The site on this DUF6894 family protein from Sphingomonas poses a mixed chemical problem. Arginines, with long stems and positively charged tips, lie among greasy side chains and exposed backbone groups. A binder has to cover nonpolar surface while leaving the polar groups with suitable partners. Here the binder is an antibody Fv, numbered sequentially along each chain rather than by an antibody scheme.

The target sequence is MRRYFFHVYNGTGLTKDREGQELTDLAAARKVALAGIRSLLGEELESGLVDLNGRLDICDREGTVLLSVPFREAIELRIPDGDEP

The starting antibody is VH: DVQLQESGPSLVKPSQTLSLTCSVTGDSVADNLNSWIRKFPGNRLEYMGFVLDPDYIGYNPSLKSRISITRDTSKNQYYLDLNSVTTEDTATYYCANMYFAYWGQGTLVTVSA VL: DIVLTQSPATLSVTPGNSVSLSCRASQSVSDFLHWYQQKSHESPRLLIKYATELQSGIPSRFSGSGSGTDFTLSINSVETEDFGMYFCQQSYDGRPTFGGGTKLEIK

The two are predicted to dock like this:
């Protein structure tokens, strides 16, 4: 068990996680990060905008970044035929 | 201090499997995006792939049919296997983690008959 | 794959002068663009992360700018220890790629 901190960087700034969460390892922390990103994007969708330019940094207690998760990695976009990636 | 050290053969024959080990001290492989990168003659860098855990592994599509990256948390090591090598796989191989803030010293692997 | 094109391929400069190195992406990578330095017989060294964030321990004469497709690494008042290779790298879509590099050499 280790405490991980989930800091969000979006186009306007940084939102720090002051509480953190105790999790078994970094893989578990990544799952929490993906869920958190999906929740944030879901809220933005209510306003009609999904901005994928952000990231979530998983940090230790000392602020060292253990893993950075781009918002784009949390979702799969399916766009009608004729659009190219 | 986090340290990464590559080990393995420096010479491999064509069609064989290139196998390398990254030994990590000062941090746990369970808490890192354990990556392999190689540098070809002529200074071109190629990201090869990573392992976070057995269910979260990513490979460069150009290598996907030949590459395997695995880890052993009890030994605090992770591994590269590259199958069916050719002389075009001659490169310096690096292990790296923490957004490539920490790199091993690199190991030159020559693929030659 | 996202292609990163670095220019120039070689840049000759007299120490004390300032330079800018270019990296252009084939599609937007937002600010997921990082810069590395590699000197002969050394491992790559992270200089700038996320286009503009200076890595701890890197001299302040290094700076990064840009977003989307056009990125610049600037070195103010080049010092002799700055000569070597410089690479950009993107991490936008989970398939990192590197630019072809710019060699910074003494004029």
């Amino acid at each position: 068990m280790r405490r991980y901190f989930f800091h969000v960087y979006n186009g306007t700034g940084l939102t720090k996680d002051r509480e953190g969460q105790e999790l078994t390892d970094l893989a578990a922390a990544r799952k929490v990060a993906l869920a958190g990103i999906r929740s944030l994007l879901g809220e933005e969708l209510e306003s009609g905008l999904v901005d994928l330019n952000g990231r979530l940094d998983i940090c230790d207690r000392e602020g060292t970044v253990l893993l950075s998760v781009p918002f784009r990695e949390a979702i799969e976009l399916r766009i009608p035929d004729g659009d190219e990636p | 201090d986090v340290q990464l050290q590559e080990s393995g053969p420096s010479l491999v024959k064509p069609s064989q499997t290139l196998s390398l080990t990254c030994s990590v001290t000062g941090d746990s492989v369970a808490d890192n995006l354990n990556s392999w990168i190689r540098k070809f003659p002529g200074n071109r860098l190629e990201y090869m792939g990573f392992v976070l855990d057995p269910d979260y592994i990513g490979y460069n599509p150009s290598l996907k049919s030949r590459i395997s990256i695995t880890r052993d948390t009890s030994k605090n090591q992770y591994y590269l296997d590259l199958n069916s090598v050719t002389t075009e796989d001659t490169a310096t191989y690096y292990c790296a983690n923490m957004y490539f803030a920490y790199w091993g010293q690199g190991t030159l692997v020559t693929v030659s008959a | 794959d996202i292609v990163l094109t670095q220019s120039p391929a070689t840049l000759s400069v007299t120490p004390g002068n300032s330079v800018s190195l270019s990296c252009r992406a084939s599609q937007s990578v937002s600010d997921f663009l990082h810069w590395y330095q590699q000197k002969s017989h050394e491992s790559p060294r992270l200089l700038i992360k996320y286009a503009t964030e200076l890595q701890s321990g890197i001299p302040s004469r290094f700076s990064g700018s840009g977003s989307g497709t056009d990125f610049t690494l600037s070195i103010n008042s080049v010092e002799t220890e700055d000569f070597g290779m410089y690479f950009c790298q993107q991490s936008y879509d989970g398939r990192p790629t590197f630019g072809g590099g710019t060699k910074l050499e003494i004029k």

All structures and binding changes here are computed, not measured.

At the start, the heavy chain meets target Arg2, Tyr4, the helix carrying Leu26, Ala27 and Arg30, and the strand from Leu66 to Ser68. The light chain meets target Asn53, Arg55, Ser68, Pro70 and Arg72. Each step mutates the baseline, meaning the best design so far, and is compared with it.

## Step 1: Mutations in three loops

Do heavy-chain Asp53 to Gln, heavy-chain Met98 to Trp and light-chain Asp31 to Thr bring stronger binding than the baseline's? No, predicted binding weakens greatly.

In the baseline, heavy-chain Asp53 rests against target Ala27, Met98 has no lasting contact, and light-chain Asp31 grazes target Asn53 and Arg55. The variant cannot be placed reliably. Tryptophan's bulk or the loss of two acids facing an arginine-rich site could be responsible.

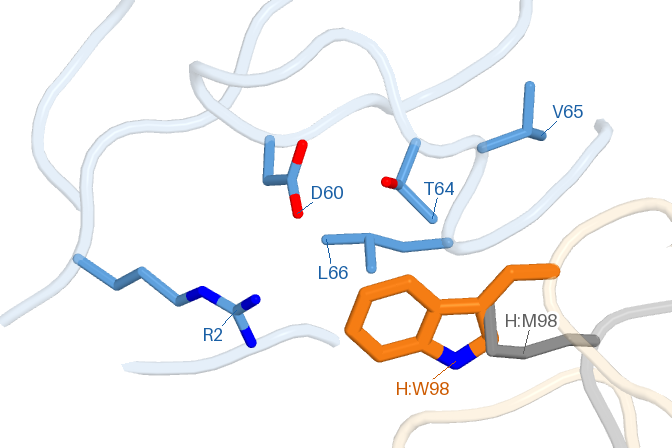
Heavy-chain Met98 to Trp near target Thr64, Val65 and Leu66, with the old side chain gray, the new one orange and target residues blue. Here and below, any dashes link polar atoms that lie close in one sampled model; the discussion ignores those that don't recur across predictions.

## Step 2: Leucine and glycine

Does heavy-chain Leu33 to Gly gain or lose affinity? It loses predicted affinity.

Leu33, in the first heavy-chain loop, makes a nonpolar contact with target Leu67. Glycine has no side chain to offer and loosens the backbone, which probably explains why no dependable binding arrangement emerges.

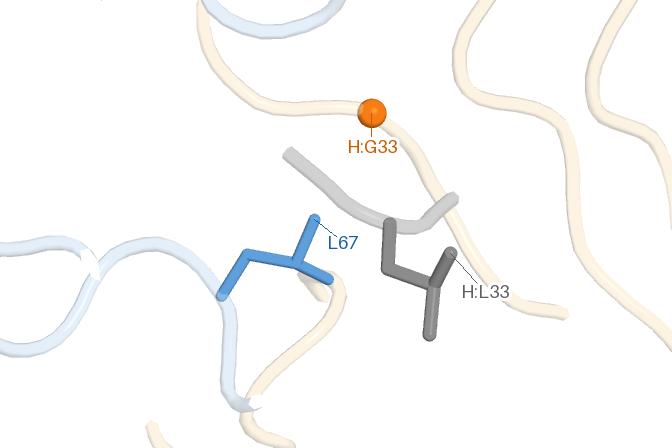
Heavy-chain Leu33 to Gly beside target Leu67.

## Step 3: A longer acid

Is it true that heavy-chain Asp55 to Glu leaves binding unaffected? Yes, it is essentially unaffected in the prediction.

Neither acid keeps a contact with the target from this spot in the second loop. Elsewhere, heavy-chain Asp27 gains a salt bridge to target Arg2, without evident benefit. The baseline keeps Asp55.

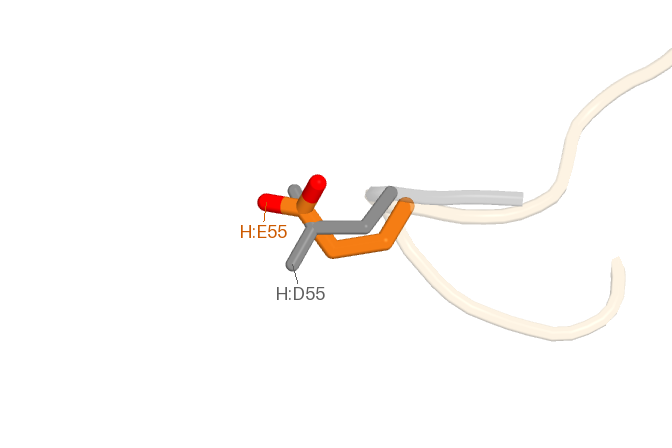
Heavy-chain Asp55 to Glu, with no target residue close enough to draw.

## Step 4: Around the target helix

True or false: with heavy-chain Ala30 to Asn, Leu33 to Gly and Leu52 to Tyr, the variant binds about as well as the baseline? False; it is predicted to bind far worse.

Heavy-chain Ala30 only brushes target Asp25 and Leu26, while Leu52 lies against target Leu26, Ala27 and Arg30. The variant has no convincing fit. Gly33 is already unfavorable alone, and a tyrosine ring may add crowding at the helix.

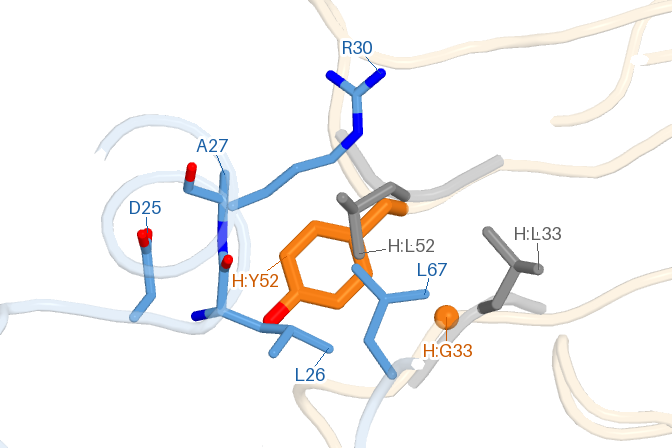
Heavy-chain Leu52 to Tyr and Leu33 to Gly, laid onto the earlier design's pose, with target Leu26, Ala27, Arg30 and Leu67.

## Step 5: The rim of the interface

Do heavy-chain Asn32 to His, light-chain Lys49 to Arg and light-chain Arg95 to Ser strengthen binding? Yes, stronger binding is predicted, and all three enter the baseline.

Heavy-chain His32 skims target Leu26, as asparagine does. Light-chain framework position 49 now just reaches target Val65, and position 95 has no stable contact either way. Elsewhere, heavy-chain Met98 settles against target Thr64 and Leu66, and heavy-chain Asp27 pairs with target Arg2. The benefit may therefore be indirect, and no single mutation can be credited.

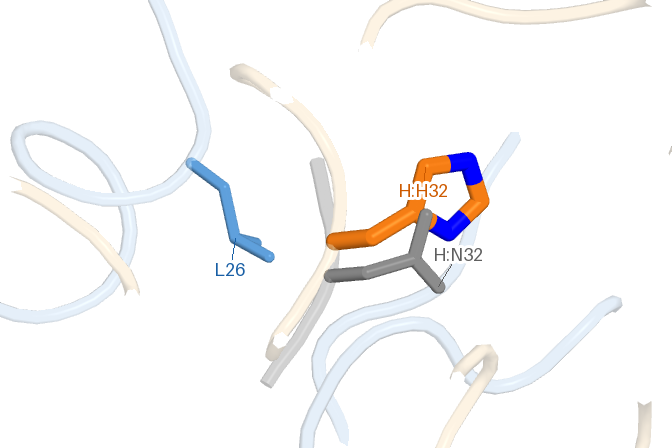
Heavy-chain Asn32 to His beside target Leu26.

## Step 6: Moving aromatic rings

Does the variant with heavy-chain Leu33 to Tyr, heavy-chain Asp53 to Tyr and light-chain Tyr50 to Glu gain or lose affinity? It loses a great deal of predicted affinity.

Large rings replace the smaller residues touching target Leu67 and Ala27. Light-chain Tyr50, which lies along target Arg55 and hydrogen-bonds to Ser68, gives up its ring. Glutamate could in principle pair with that arginine, but the complex is too uncertain to show any new contacts.

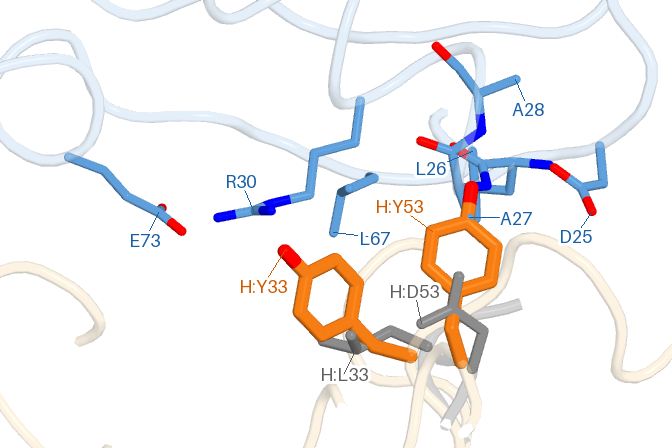
Heavy-chain Leu33 to Tyr and Asp53 to Tyr, laid onto the earlier design's pose, with target Ala27, Arg30 and Leu67.

## Step 7: Three ring substitutions

Is it true that heavy-chain Leu52 to Pro, heavy-chain Tyr99 to Trp and light-chain Tyr50 to His leave binding unaffected? No, modelled binding drops sharply.

All three original residues touch the target: Leu52 at the helix, Tyr99 at Leu67 and Ser68, and Tyr50 at Arg55 and Ser68. No trustworthy placement remains. Proline restricts the backbone, tryptophan needs more room and histidine has less reach than tyrosine, so each is a plausible cause.

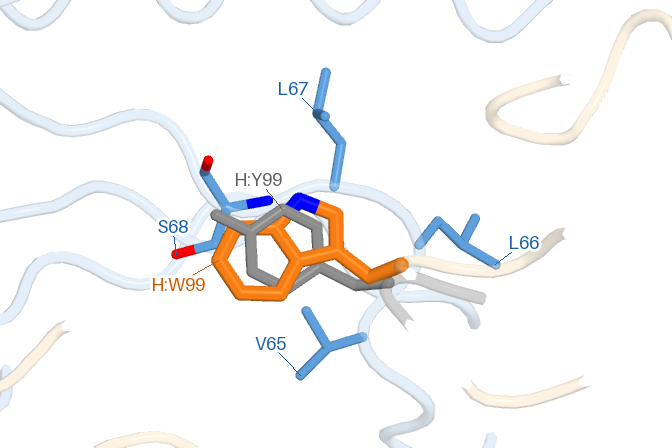
Heavy-chain Tyr99 to Trp near target Val65, Leu66, Leu67 and Ser68.

## Step 8: Two acids and a tyrosine

True or false: heavy-chain Asp53 to Leu, light-chain Tyr50 to His and light-chain Asp93 to Met give about the same binding as the baseline? False; computed binding is far worse.

The mutations remove light-chain Asp93's salt bridge to target Arg72 and alter the residues facing target Ala27, Arg55 and Ser68. The variant's position on the target is unresolved. His50 also appears in the previous step, which casts suspicion on it without isolating its effect.

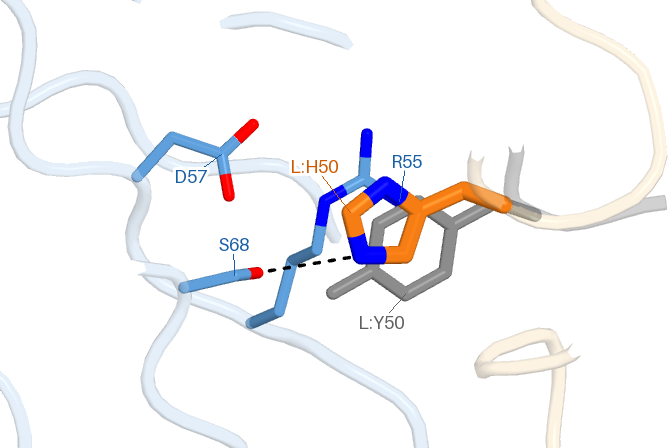
Light-chain Tyr50 to His near target Arg55, Asp57 and Ser68.

## Step 9: The first and third heavy-chain loops

Do heavy-chain Ala30 to Thr, Asp31 to Asn and Met98 to Tyr bring stronger binding? Yes, predicted binding improves, and the baseline takes all three.

Thr30 keeps alanine's backbone hydrogen bond with target Leu26. Asn31 gives up the salt bridge to target Arg2 but still leans on it and hydrogen-bonds to Tyr4. Where Met98 touches target Thr64 and Leu66, Tyr98 spreads across Leu66, Leu67 and Ser68. A flat ring covering this strand is an attractive explanation, though it is not tested alone.

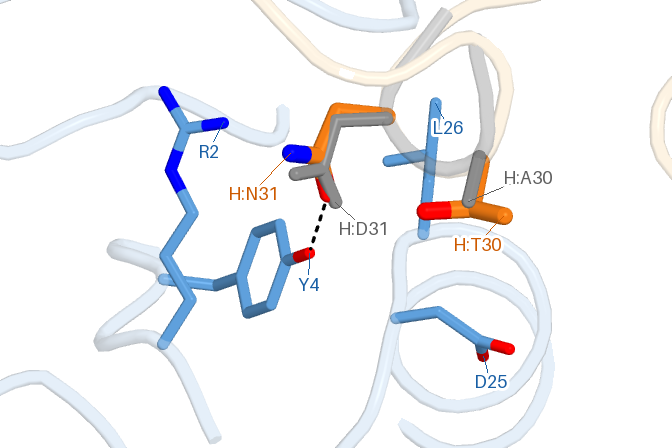
Heavy-chain Asp31 to Asn and Ala30 to Thr with target Arg2, Tyr4, Asp25 and Leu26.

## Step 10: A longer amide

Does heavy-chain Asn31 to Gln gain or lose affinity? Neither; predicted affinity is about the same.

Glutamine preserves the contacts with target Arg2 and Tyr4, and also reaches Asp25 and the backbone of Thr24. The cost of ordering a more flexible side chain may offset these additions. Asn31 stays.

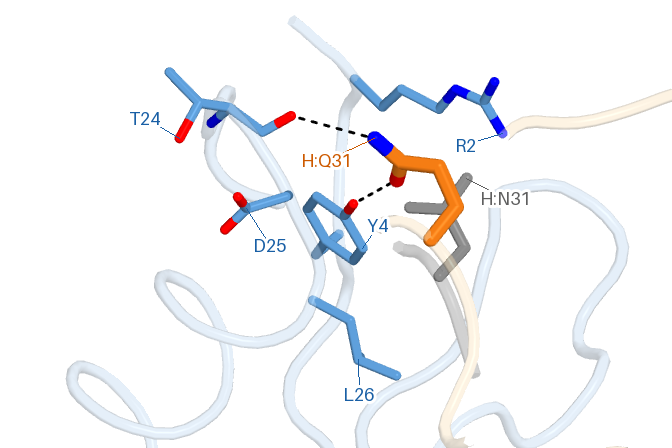
Heavy-chain Asn31 to Gln with target Arg2, Tyr4, Thr24 and Asp25.

## Step 11: An acid and two branched side chains

Is it true that heavy-chain Asn31 to Asp, heavy-chain Leu52 to Val and light-chain Tyr50 to Ile leave binding unaffected? No, binding is expected to drop.

Asp31 restores the salt bridge to target Arg2. However, the shorter Val52 keeps target Ala27 and loses Leu26, while Ile50 touches target Arg55 but has no hydroxyl for Ser68. Heavy-chain Leu33 also parts from target Leu67, and light-chain Ser30 loses its hydrogen bond to target Asn53. These losses apparently outweigh the charge pair.

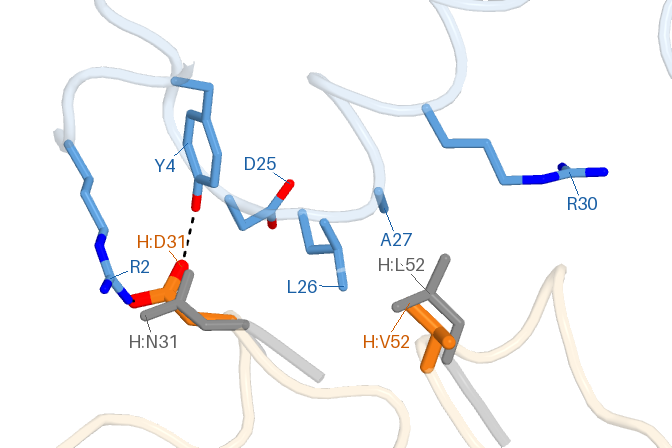
Heavy-chain Asn31 to Asp and Leu52 to Val with target Arg2, Tyr4, Leu26 and Ala27.

## Step 12: Three hydrogen-bonding positions

True or false: with heavy-chain Thr30 to Tyr, Asn31 to Val and Tyr56 to Glu, the variant matches the baseline? False; it binds far worse in the prediction.

Valine cannot reproduce Asn31's side-chain hydrogen bond to target Tyr4, and Tyr30 adds bulk where the backbone bonds to target Leu26. Glu56 suits the charge of target Arg30 but removes a tyrosine that both covers and hydrogen-bonds to it. With no credible complex to inspect, these explanations remain guesses.

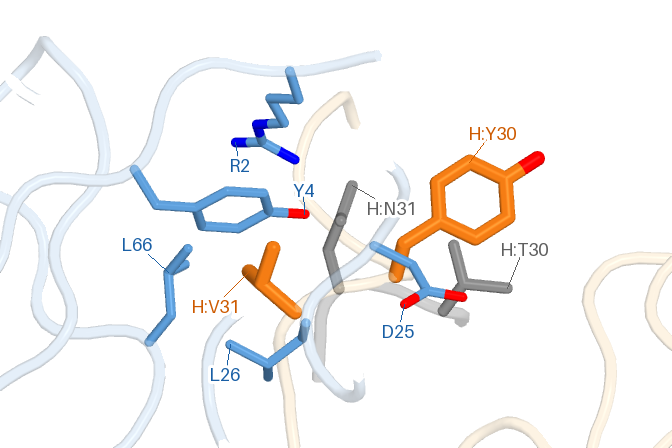
Heavy-chain Asn31 to Val and Thr30 to Tyr, laid onto the earlier design's pose, with target Arg2, Tyr4 and Leu26.

## Step 13: Tyrosine and leucine

Does heavy-chain Tyr99 to Leu bring stronger binding? Yes, stronger binding is computed, and Leu99 joins the baseline.

By now Tyr99 rests only against target Ser68, and leucine makes no persistent target contact, so the contacts do not explain the gain. Perhaps a smaller side chain lets neighboring heavy-chain Tyr98 sit better on the strand.

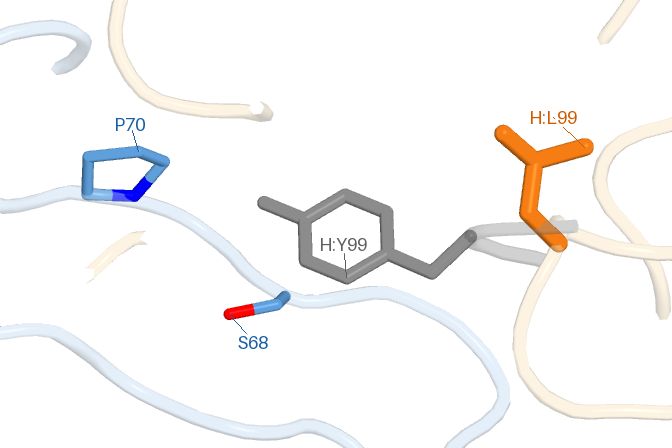
Heavy-chain Tyr99 to Leu near target Ser68 and Pro70.

## Step 14: Mutations across both chains

Does the variant with heavy-chain Leu33 to Met, light-chain Tyr50 to Lys and light-chain Tyr92 to Ile gain or lose affinity? Its predicted affinity falls steeply.

Met33 still touches target Leu67, and Ile92 still touches target Arg72. Lys50 forms a salt bridge with target Asp57, but loses tyrosine's hydrogen bonds to Arg55 and Ser68 and puts positive charge beside Arg55, a likely penalty. Elsewhere, light-chain Asp31 pairs with target Arg55 and heavy-chain Leu99 reaches target Val65, while heavy-chain Leu52 and Tyr98 lose target Arg30 and Val65, respectively.

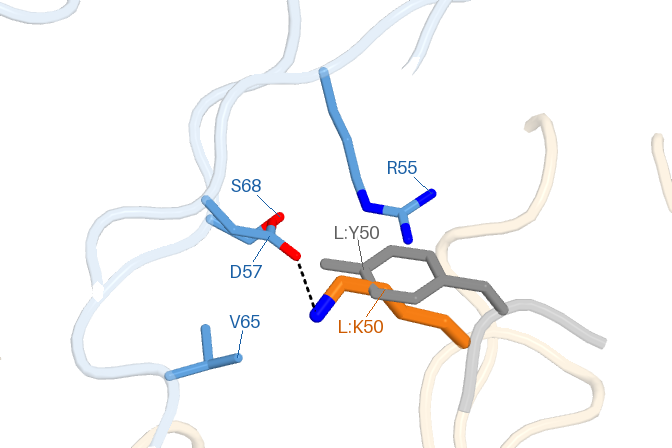
Light-chain Tyr50 to Lys with target Arg55, Asp57 and Ser68.

## Step 15: Reversing a charge

Is it true that light-chain Asp93 to Arg leaves binding unaffected? Yes, modelled binding is essentially unchanged.

In this baseline, Asp93 makes only glancing contact with target Arg72. Arginine brings like charges close, but water may screen them at this loosely engaged position. Asp93 is retained.

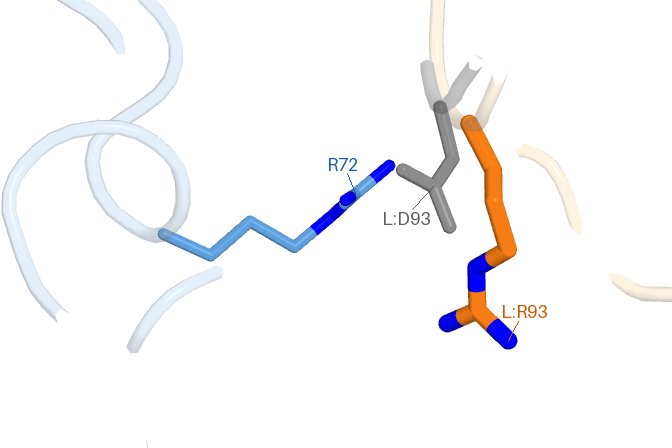
Light-chain Asp93 to Arg beside target Arg72.

## Step 16: Two leucines and a proline

True or false: heavy-chain Asp27 to Leu, heavy-chain Phe100 to Leu and light-chain Ser91 to Pro give about the same binding as the baseline? False; predicted binding is far weaker.

Leu27 cannot form the salt bridge to target Arg2, and Leu100 removes the ring lying against target Val65. Proline may distort the light-chain loop where Ser91 brushes target Pro70. The variant lacks a well-defined placement, and the three effects cannot be separated.

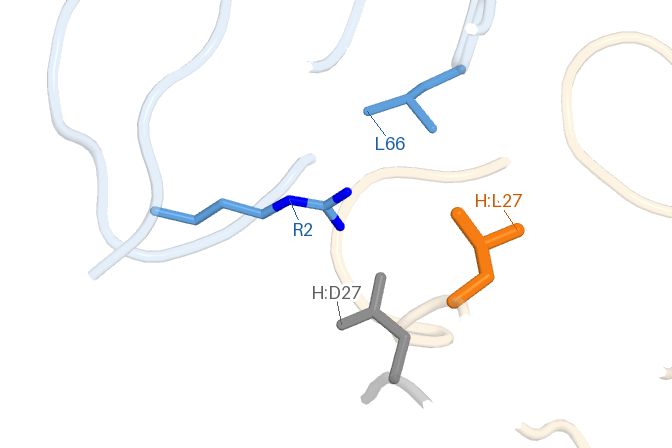
Heavy-chain Asp27 to Leu, laid onto the earlier design's pose, with target Arg2 and Leu66.

## What this target wants from a binder

The best design is the baseline from step 13: VH: DVQLQESGPSLVKPSQTLSLTCSVTGDSVTNHLNSWIRKFPGNRLEYMGFVLDPDYIGYNPSLKSRISITRDTSKNQYYLDLNSVTTEDTATYYCANYLFAYWGQGTLVTVSA VL: DIVLTQSPATLSVTPGNSVSLSCRASQSVSDFLHWYQQKSHESPRLLIRYATELQSGIPSRFSGSGSGTDFTLSINSVETEDFGMYFCQQSYDGSPTFGGGTKLEIK

It carries heavy-chain Thr30, Asn31, His32, Tyr98 and Leu99, with light-chain Arg49 and Ser95. It is predicted to bind far better than the start, with moderate confidence in the interface.

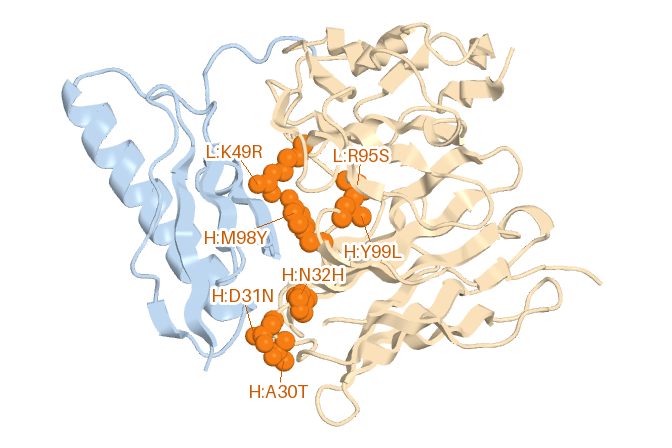
The final complex, with the target pale blue, the binder pale orange and side chains that differ from the start as orange spheres.

The predictions favor nonpolar cover over the target's strand and helix. On the heavy chain, Tyr98 spans target Val65 to Ser68, Phe100 meets Val65, Leu33 meets Leu67, and Leu52 and Asp53 fit against the helix. Position 99 does better with leucine than tyrosine.

Around the target's arginines, the favored design relies largely on aromatic rings. Light-chain Tyr50 and Phe32 cover Arg55, light-chain Tyr92 meets Arg72, and heavy-chain Tyr56 lies along Arg30, hydrogen-bonding to it and to Glu73. At target Arg2 and Tyr4, either amide serves at heavy-chain 31, with heavy-chain Asp27 supplying the salt bridge.

The predictions argue against glycine at heavy-chain 33 and, less directly, against replacing heavy-chain Leu52, heavy-chain Asp53 or light-chain Tyr50, since every such variant does worse but also carries other mutations. Heavy-chain 55 and light-chain 93 tolerate the changes tried. Above all, they give little reason to trade a well-fitted side chain for an extra salt bridge.